Antibody substitutions against the Pca operon regulatory protein

This site on the Pca operon regulatory protein from Burkholderiales sets hydrophobic side chains beside charged ones. A binder has to cover the former without stripping water from the latter and leaving them unpaired. All structures and binding outcomes here come from computation, not measurement.

Target: MHEGVRAPLYASSSGKLVLAFLDAKELEEYLARVELRPIARRSVRSVGELHRQVLSVRAEGVAYSQDEFTNGVVGFSAPVFNVHLKMIACLGLAVPTSIFEPKKLALTKLLKATAQAVTGRISSSTRVP

Starting antibody Fv: VH: QVQLVQSGAEVKKPGSSVKVSCKASGYTSIYDVISWVRQAPGQGLEYLGYIFPVFDIINYNEKFKGRVTITADKSTSTAYMELSSLRSEDTAVYYCARHDVLQGESYGFDVWGQGTMVTVSS VL: DVVMTQSPLSLPVTLGQPASISCRSSQSLVDSDGDTYLNWFQQRPGQSPRRLIYKASNRSSGVPDRFSGSGSGTDFTLKISRVEAEDVGVYYCMQNYSTTRTFGQGTKLEIK

The predicted pose of the binder on its target:
């Protein structure tokens, strides 16, 4: 969780979610103008790599920041939508890297399930089992 | 860049069911919402429902009173709409359309499929 | 359901002249953030619909700047500043504020 300090969009899990939900023109403009500064040990260093990560977020439904903003910390985020199908929030967790690595699947599953439950309560819908 | 390709035209008898497919390709997202809309010959557009597959959220237009079933197969990026108990007035072109849930410019139906003609006749 | 009412339903226009289509909703389409959930679509003869305008006033990519949308709350307008032959077709407004989306009746634009 990124409290009190705003991370560049390319370095935080919530920031990468925002990038993944930009339209093609907006993403292209961001990638053309972004200045990638090494903030932490695994901070992204090329626009090509950032673009690949953004596409992975779209495919997987979760964004990660693994030693990219704060060394030794993994942030991971999933989107939450309202009744208008507008993304209104990022549901995020931050844990030590040492805790994340052996529990990645379990923590990601918990995050996704929680985000799904929150969206379900906000959106008017009929759920299909 | 994103394309929605629908299954081919169908001729059906009253009382039967039809299932139309809609396959997405190109720059797709697991967060894409697929909506279904129909258009009877010479008539306007009529909303049937949507599916938000990542969350298993489905909305149906109550007008169809449970005759419409919308599903999706995330592994093939394909959505399906099944209409049961067909009547002659269900003769229409059936469209799928994408709702891109991105922040910014895309709030509804930015990409449409080519349409599937369903003819209900005895 | 939110009722969408278009006028006129038929719009003959002289080539090169402006056109204006009205759409009214039975309730406000504006959320708490000020976003407006009103879209305009064009359906040329024999084709699938194509989105022209989203959020009441934003042109979709590839839509000529002669198309503009305006309006607030419940009253919306699509304008074409100079009608061209390729603009023939039926125009629909649609709201996606409600989970059950609804369309206007359509306005058929024809060249006189």
């Amino acid at each position: 969780m990124h409290e009190g300090v705003r991370a560049p969009l390319y370095a935080s899990s919530s920031g990468k979610l925002v990038l993944a939900f930009l339209d093609a023109k907006e993403l292209e403009e961001y990638l053309a103008r972004v200045e990638l500064r090494p903030i932490a040990r695994r901070s992204v260093r090329s626009v090509g790599e950032l673009h690949r990560q953004v596409l992975s977020v779209r495919a997987e439904g979760v964004a990660y920041s693994q030693d990219e903003f704060t060394n030794g910390v993994v942030g991971f985020s999933a989107p939450v939508f309202n009744v208008h199908l507008k993304m209104i929030a990022c549901l995020g967790l931050a844990v030590p890297t040492s805790i994340f690595e052996p529990k990645k699947l379990a923590l990601t599953k918990l995050l996704k399930a929680t985000a799904q439950a929150v969206t379900g309560r906000i959106s008017s819908s009929t759920r299909v089992p | 860049q994103v394309q929605l390709v629908q299954s081919g035209a169908e001729v059906k008898k009253p009382g039967s069911s039809v299932k139309v497919s809609c396959k997405a390709s190109g720059y797709t997202s697991i967060y894409d919402v697929i909506s279904w809309v129909r258009q009877a010959p010479g008539q306007g557009l009529e909303y049937l429902g949507y599916i938000f597959p990542v969350f298993d959220i489905i909305n149906y237009n109550e007008k169809f009173k449970g005759r419409v079933t919308i599903t999706a197969d995330k592994s093939t990026s394909t959505a399906y709409m099944e209409l049961s108990s067909l009547r002659s007035e269900d003769t229409a072109v059936y469209y799928c359309a994408r709702h891109d849930v991105l922040q910014g410019e895309s709030y509804g139906f930015d990409v449409w499929g080519q349409g599937t003609m369903v003819t209900v006749s005895s | 359901d939110v009722v969408m009412t278009q006028s006129p339903l038929s719009l003959p226009v002289t080539l090169g002249q402006p056109a204006s289509i009205s759409c009214r909703s039975s309730q406000s389409l504006v959320d708490s953030d000020g976003d407006t959930y009103l879209n305009w679509f064009q359906q040329r003869p024999g084709q699938s619909p194509r989105r022209l305008i989203y959020k009441a006033s934003n042109r979709s990519s590839g839509v000529p700047d002669r198309f503009s949308g305006s309006g607030s709350g419940t009253d919306f307008t699509l304008k074409i500043s100079r009608v061209e032959a390729e603009d023939v077709g039926v125009y629909y407004c649609m709201q996606n504020y409600s989970t059950t989306r609804t369309f206007g009746q359509g306005t058929k634009l024809e060249i006189k």

Numbering runs sequentially along each chain. Initially, VH covers target F21, F81 and L85, while VL meets target H84 and K86. Each design is compared with the parent, the best sequence so far.

1. Problem: Relative to the parent, is VL Y97E/R101F a tighter or a looser binder? Solution: Neither; predicted affinity is similar, and the parent stays. In CDR-L3, E97 loses the tyrosine's packing against target H84 but keeps the backbone hydrogen bond, which needs no ring. F101 gives up the arginine's faint contact with target V83 and L85.

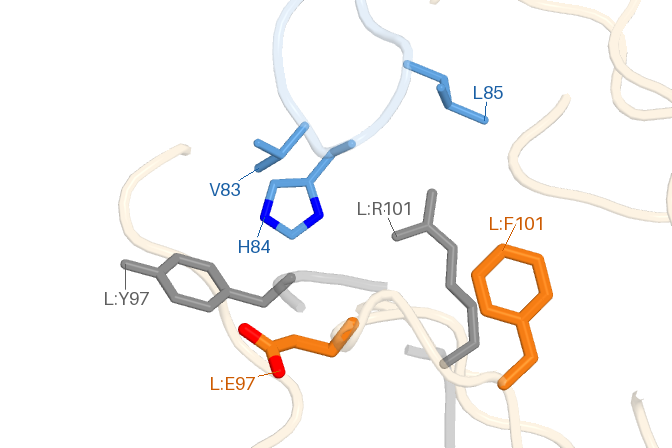
VL Y97E/R101F is shown near target V83, H84 and L85, with old side chains gray, new ones orange and target residues blue. In every panel, a dashed line is a polar contact in that particular model; the text counts only contacts that most of the models share.

2. Problem: True or false: VH Q103L with VL Y37L makes a weaker binder. Solution: True, it is predicted to be weaker and is dropped. In the parent, VL Y37 rests against target H84, and VH Q103 grazes target L22 and D23. Losing the ring may matter, but the variant cannot be placed reliably enough to tell.

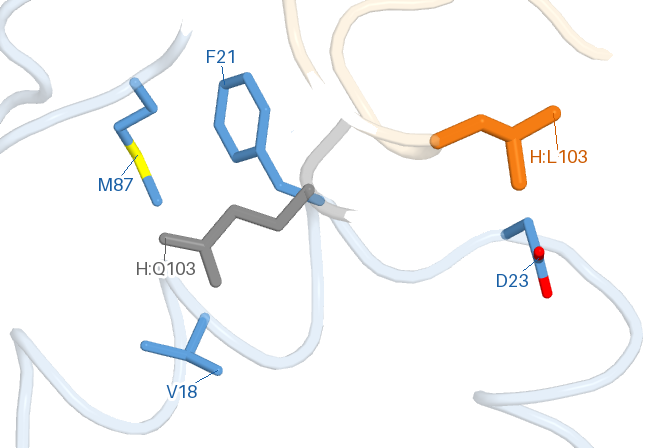
VH Q103L, laid onto the parent's pose, appears with target V18, F21, D23 and M87.

3. Problem: True or false: VH S29I/F52L would cost some binding. Solution: True, modelled binding falls, so the parent stays. S29 only brushes target R58, whereas F52 in CDR-H2 lies against target F81 and L85. Leucine may cover that hydrophobic patch less well, though the new pose is uncertain and neither substitution is tested alone.

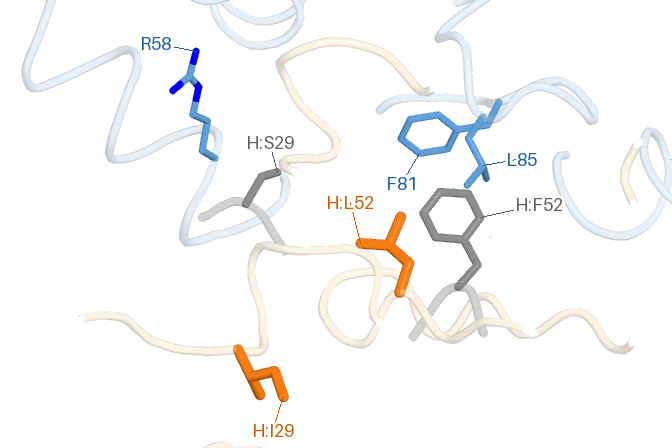
VH S29I/F52L is shown with target R58, F81 and L85.

4. Problem: Could VH I57T give a tighter hold? Solution: No, the predicted hold stays similar, and I57 remains. This CDR-H2 isoleucine skims target T119, G120 and S123; the smaller, polar threonine skims target Q116. Such marginal contact probably leaves little to gain or lose.

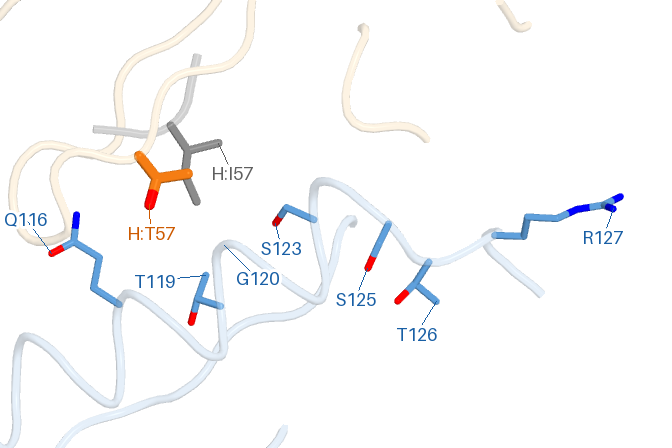
VH I57T appears with target residues including Q116, T119, G120 and S123.

5. Problem: How does VH D56L with VL Y97L change affinity? Solution: The prediction is that it falls, and neither is kept. In the parent, VH D56 has no stable target partner, while VL Y97 packs against target H84 and makes a backbone hydrogen bond to it. Without a dependable pose for the variant, contacts cannot explain the loss.

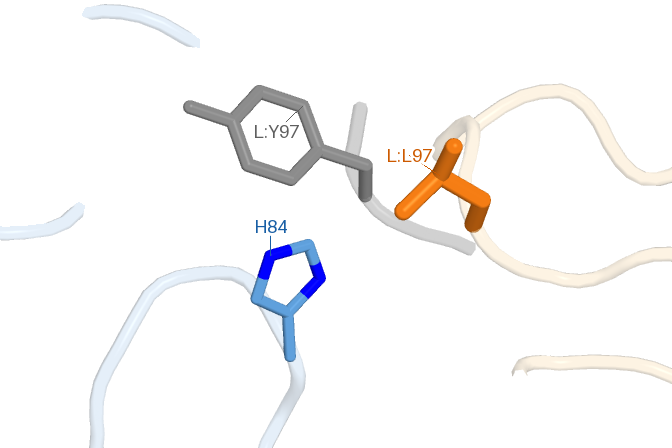
VL Y97L is shown beside target H84.

6. Problem: What is the verdict on VH D56G with VL T99S? Solution: Neutral. Computed binding is about the same, and the parent stays. VH G56 just reaches target Q116. VL S99 keeps threonine's hydroxyl and light contact with target V83, and also grazes target S123. The charge at VH 56 appears dispensable.

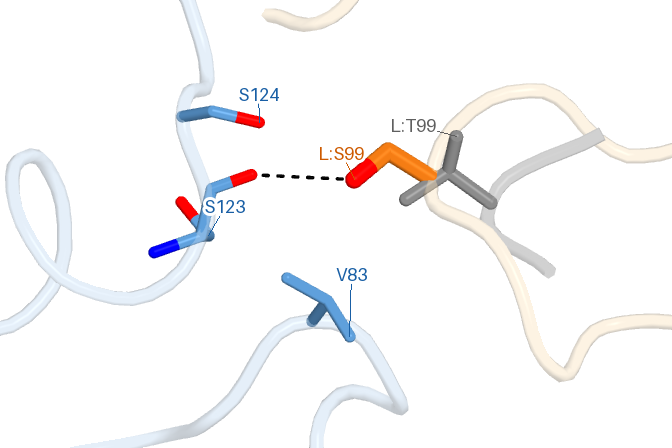
VL T99S appears with target V83, S123 and S124.

7. Problem: Is VH I30R/L102Y a tighter or a looser binder than the parent? Solution: It is predicted to be far tighter and becomes the parent. In CDR-H3, Y102 keeps leucine's contact with target F21 and adds target R58. In CDR-H1, R30 loses isoleucine's packing against target A59 and G61. Nearby, VH Y31 leaves target G61 and P79, while VH F55 settles against both and against target F21. This rearrangement may underlie the gain, but neither substitution can be credited alone.

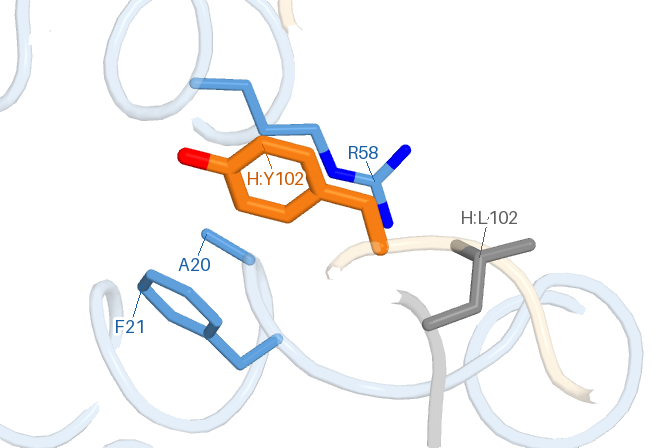
VH L102Y is shown with target A20, F21 and R58, the old binder laid onto the new pose.

8. Problem: True or false: VL Y97H makes a weaker binder. Solution: False; predicted binding barely shifts, and Y97 stays. Histidine only brushes target V83 and H84, losing tyrosine's packing and backbone hydrogen bond. VL D31 trades its salt bridge with target K86 for packing and a hydrogen bond with target H84, which may compensate.

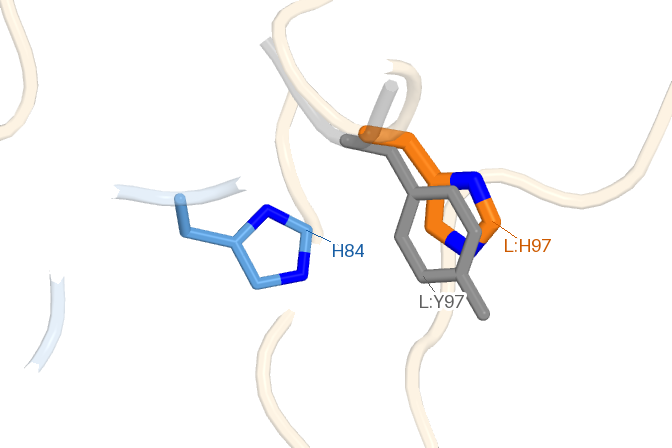
VL Y97H appears beside target H84.

9. Problem: True or false: VH Y102E with VL T99Y would cost some binding. Solution: True, the computed loss is large, and both are dropped. VH E102 forms a salt bridge with target R58 but loses target F21. The bulkier VL Y99 presses against target V83, S123 and R127, where threonine only grazed the valine. Lost hydrophobic cover or crowding could be responsible; a new charge pair guarantees nothing.

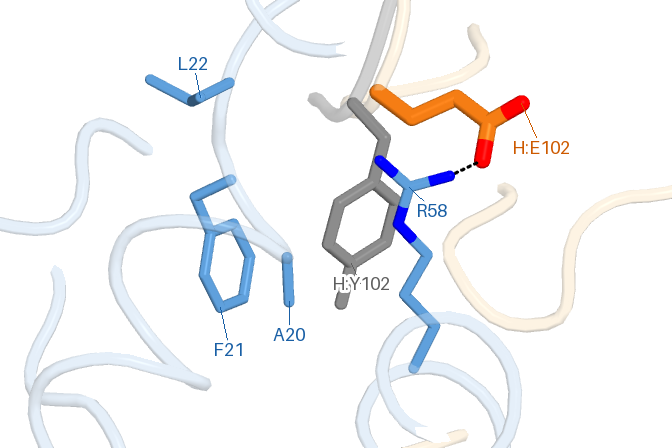
VH Y102E is shown with target A20, F21, L22 and R58.

10. Problem: Could VH Y102R with VL D31G give a tighter hold? Solution: No, the modelled hold is similar, so the parent stays. VH R102 keeps contact with target F21 and R58 and adds target L22, but brings like charges together. VL G31 cannot form the salt bridge to target K86. The pose shifts, and new contacts, including a salt bridge from VH D32 to target R58, may offset these costs.

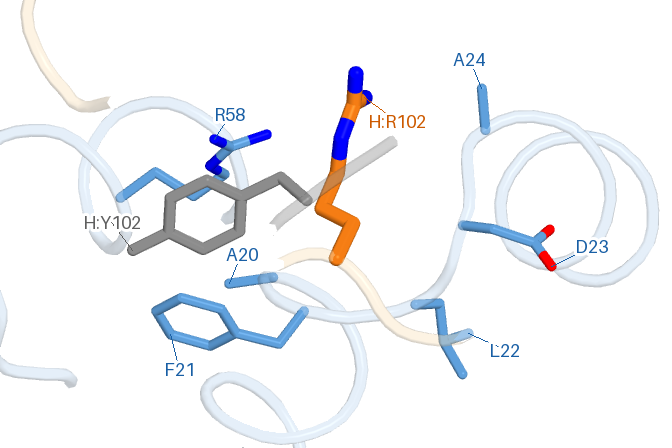
VH Y102R appears with target residues including F21, L22, D23 and R58.

11. Problem: How does VH Y31F change affinity? Solution: It raises predicted affinity and is carried forward. In CDR-H1, tyrosine lies against target R58 and A59, whereas phenylalanine meets target A20, F21 and R58. Only a hydroxyl is removed, which plausibly lets the ring sit against the nonpolar patch without burying a polar group.

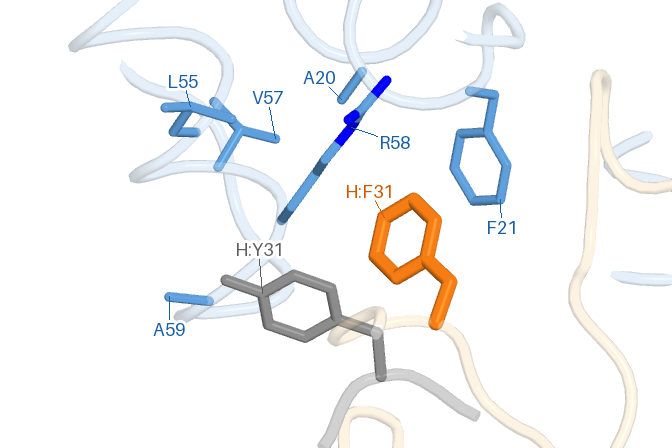
VH Y31F is shown with target residues including A20, F21, R58 and A59.

12. Problem: What is the verdict on VH Y102L with VL Y97T? Solution: Favorable: computed binding improves, and both are kept. In this parent, VH Y102 lies against target D23; leucine instead packs against target F21 and R58, plausibly a better nonpolar fit. VL T97 gives up packing and the backbone hydrogen bond at target H84, while VL D31 switches from target K86 to hydrogen-bond with that histidine. The two substitutions' contributions cannot be separated.

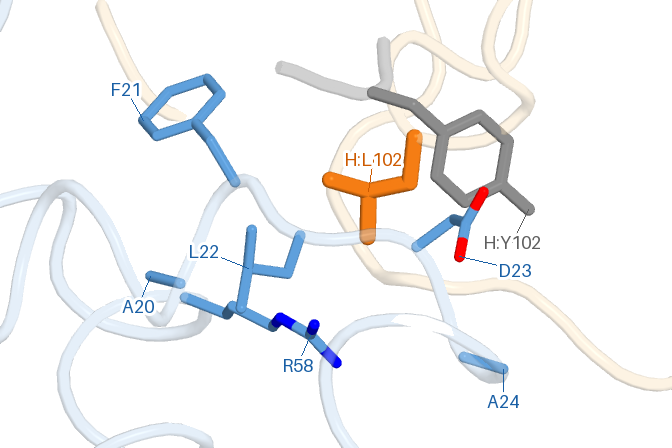
VH Y102L appears with target residues including F21, D23 and R58.

13. Problem: Does VH V101I with VL R101T bind more tightly or more loosely than the parent? Solution: More loosely, by prediction, so neither is kept. At VH 101, both valine and the larger isoleucine pack against target F21. VL T101 loses only a glancing contact with target V83. These small differences do not explain the decline.

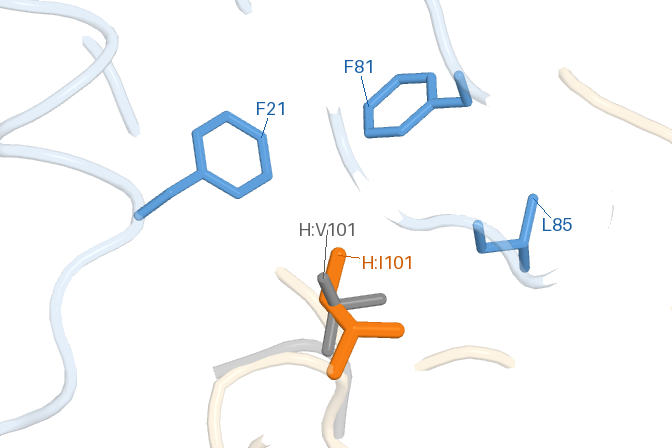
VH V101I is shown with target F21, F81 and L85.

14. Problem: True or false: VH F31Y with VL T99A makes a weaker binder. Solution: True, modelled binding weakens, and the parent stays. VH Y31 still meets target F21 and R58, while the smaller VL A99 loses threonine's packing against target V83. A penalty for restoring the hydroxyl would agree with design 11, but the lost packing may also contribute.

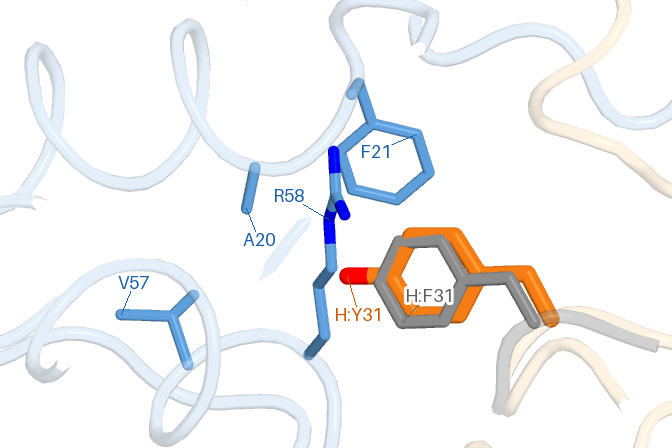
VH F31Y appears with target A20, F21, V57 and R58.

Design 12 is the best overall, with predicted binding far better than the start's. It carries VH I30R/Y31F and VL Y97T, with VH 102 back at its starting leucine.

Final Fv: VH: QVQLVQSGAEVKKPGSSVKVSCKASGYTSRFDVISWVRQAPGQGLEYLGYIFPVFDIINYNEKFKGRVTITADKSTSTAYMELSSLRSEDTAVYYCARHDVLQGESYGFDVWGQGTMVTVSS VL: DVVMTQSPLSLPVTLGQPASISCRSSQSLVDSDGDTYLNWFQQRPGQSPRRLIYKASNRSSGVPDRFSGSGSGTDFTLKISRVEAEDVGVYYCMQNTSTTRTFGQGTKLEIK

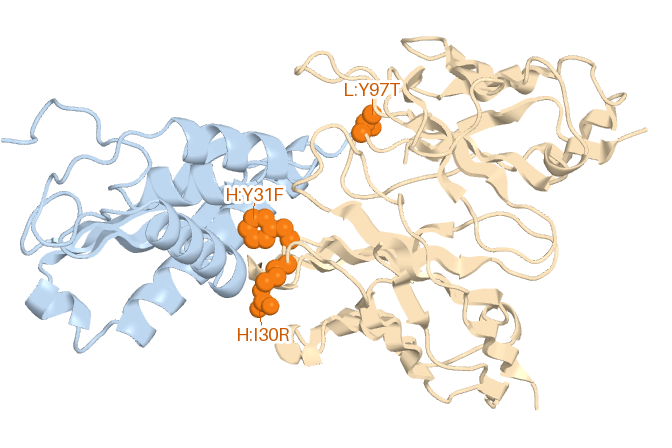
The final complex shows the target in pale blue and the binder in pale orange, with side chains that differ from the start as orange spheres.

For this target, the predictions favor broad hydrophobic cover from VH. Around target F21 and R58, the clearest preference is for phenylalanine over tyrosine at VH 31. VH 102 appears to suit a side chain that reaches target F21, as leucine does in the best design. VH F55 spans target F21, G61, P79 and F81, while VH V33, Y50 and F52 cover target L85. VH R30 rests against target A59, though its own contribution is never isolated.

On the VL side, the favored design is more polar: D33 and D35 pair with target K86, and D31, Y37 and N96 hydrogen-bond to target H84. VL T99 packs against target V83, and VL 97 needs no aromatic ring.

The predictions argue against replacing the rings of VH F52 or VL Y37 with leucine, trading packing at VH 102 for a salt bridge, or moving VL 99 to tyrosine or alanine. They also disfavor VH D56L with VL Y97L, and VH V101I with VL R101T. Each of these cautions rests on paired substitutions, so the blame on any single position remains tentative.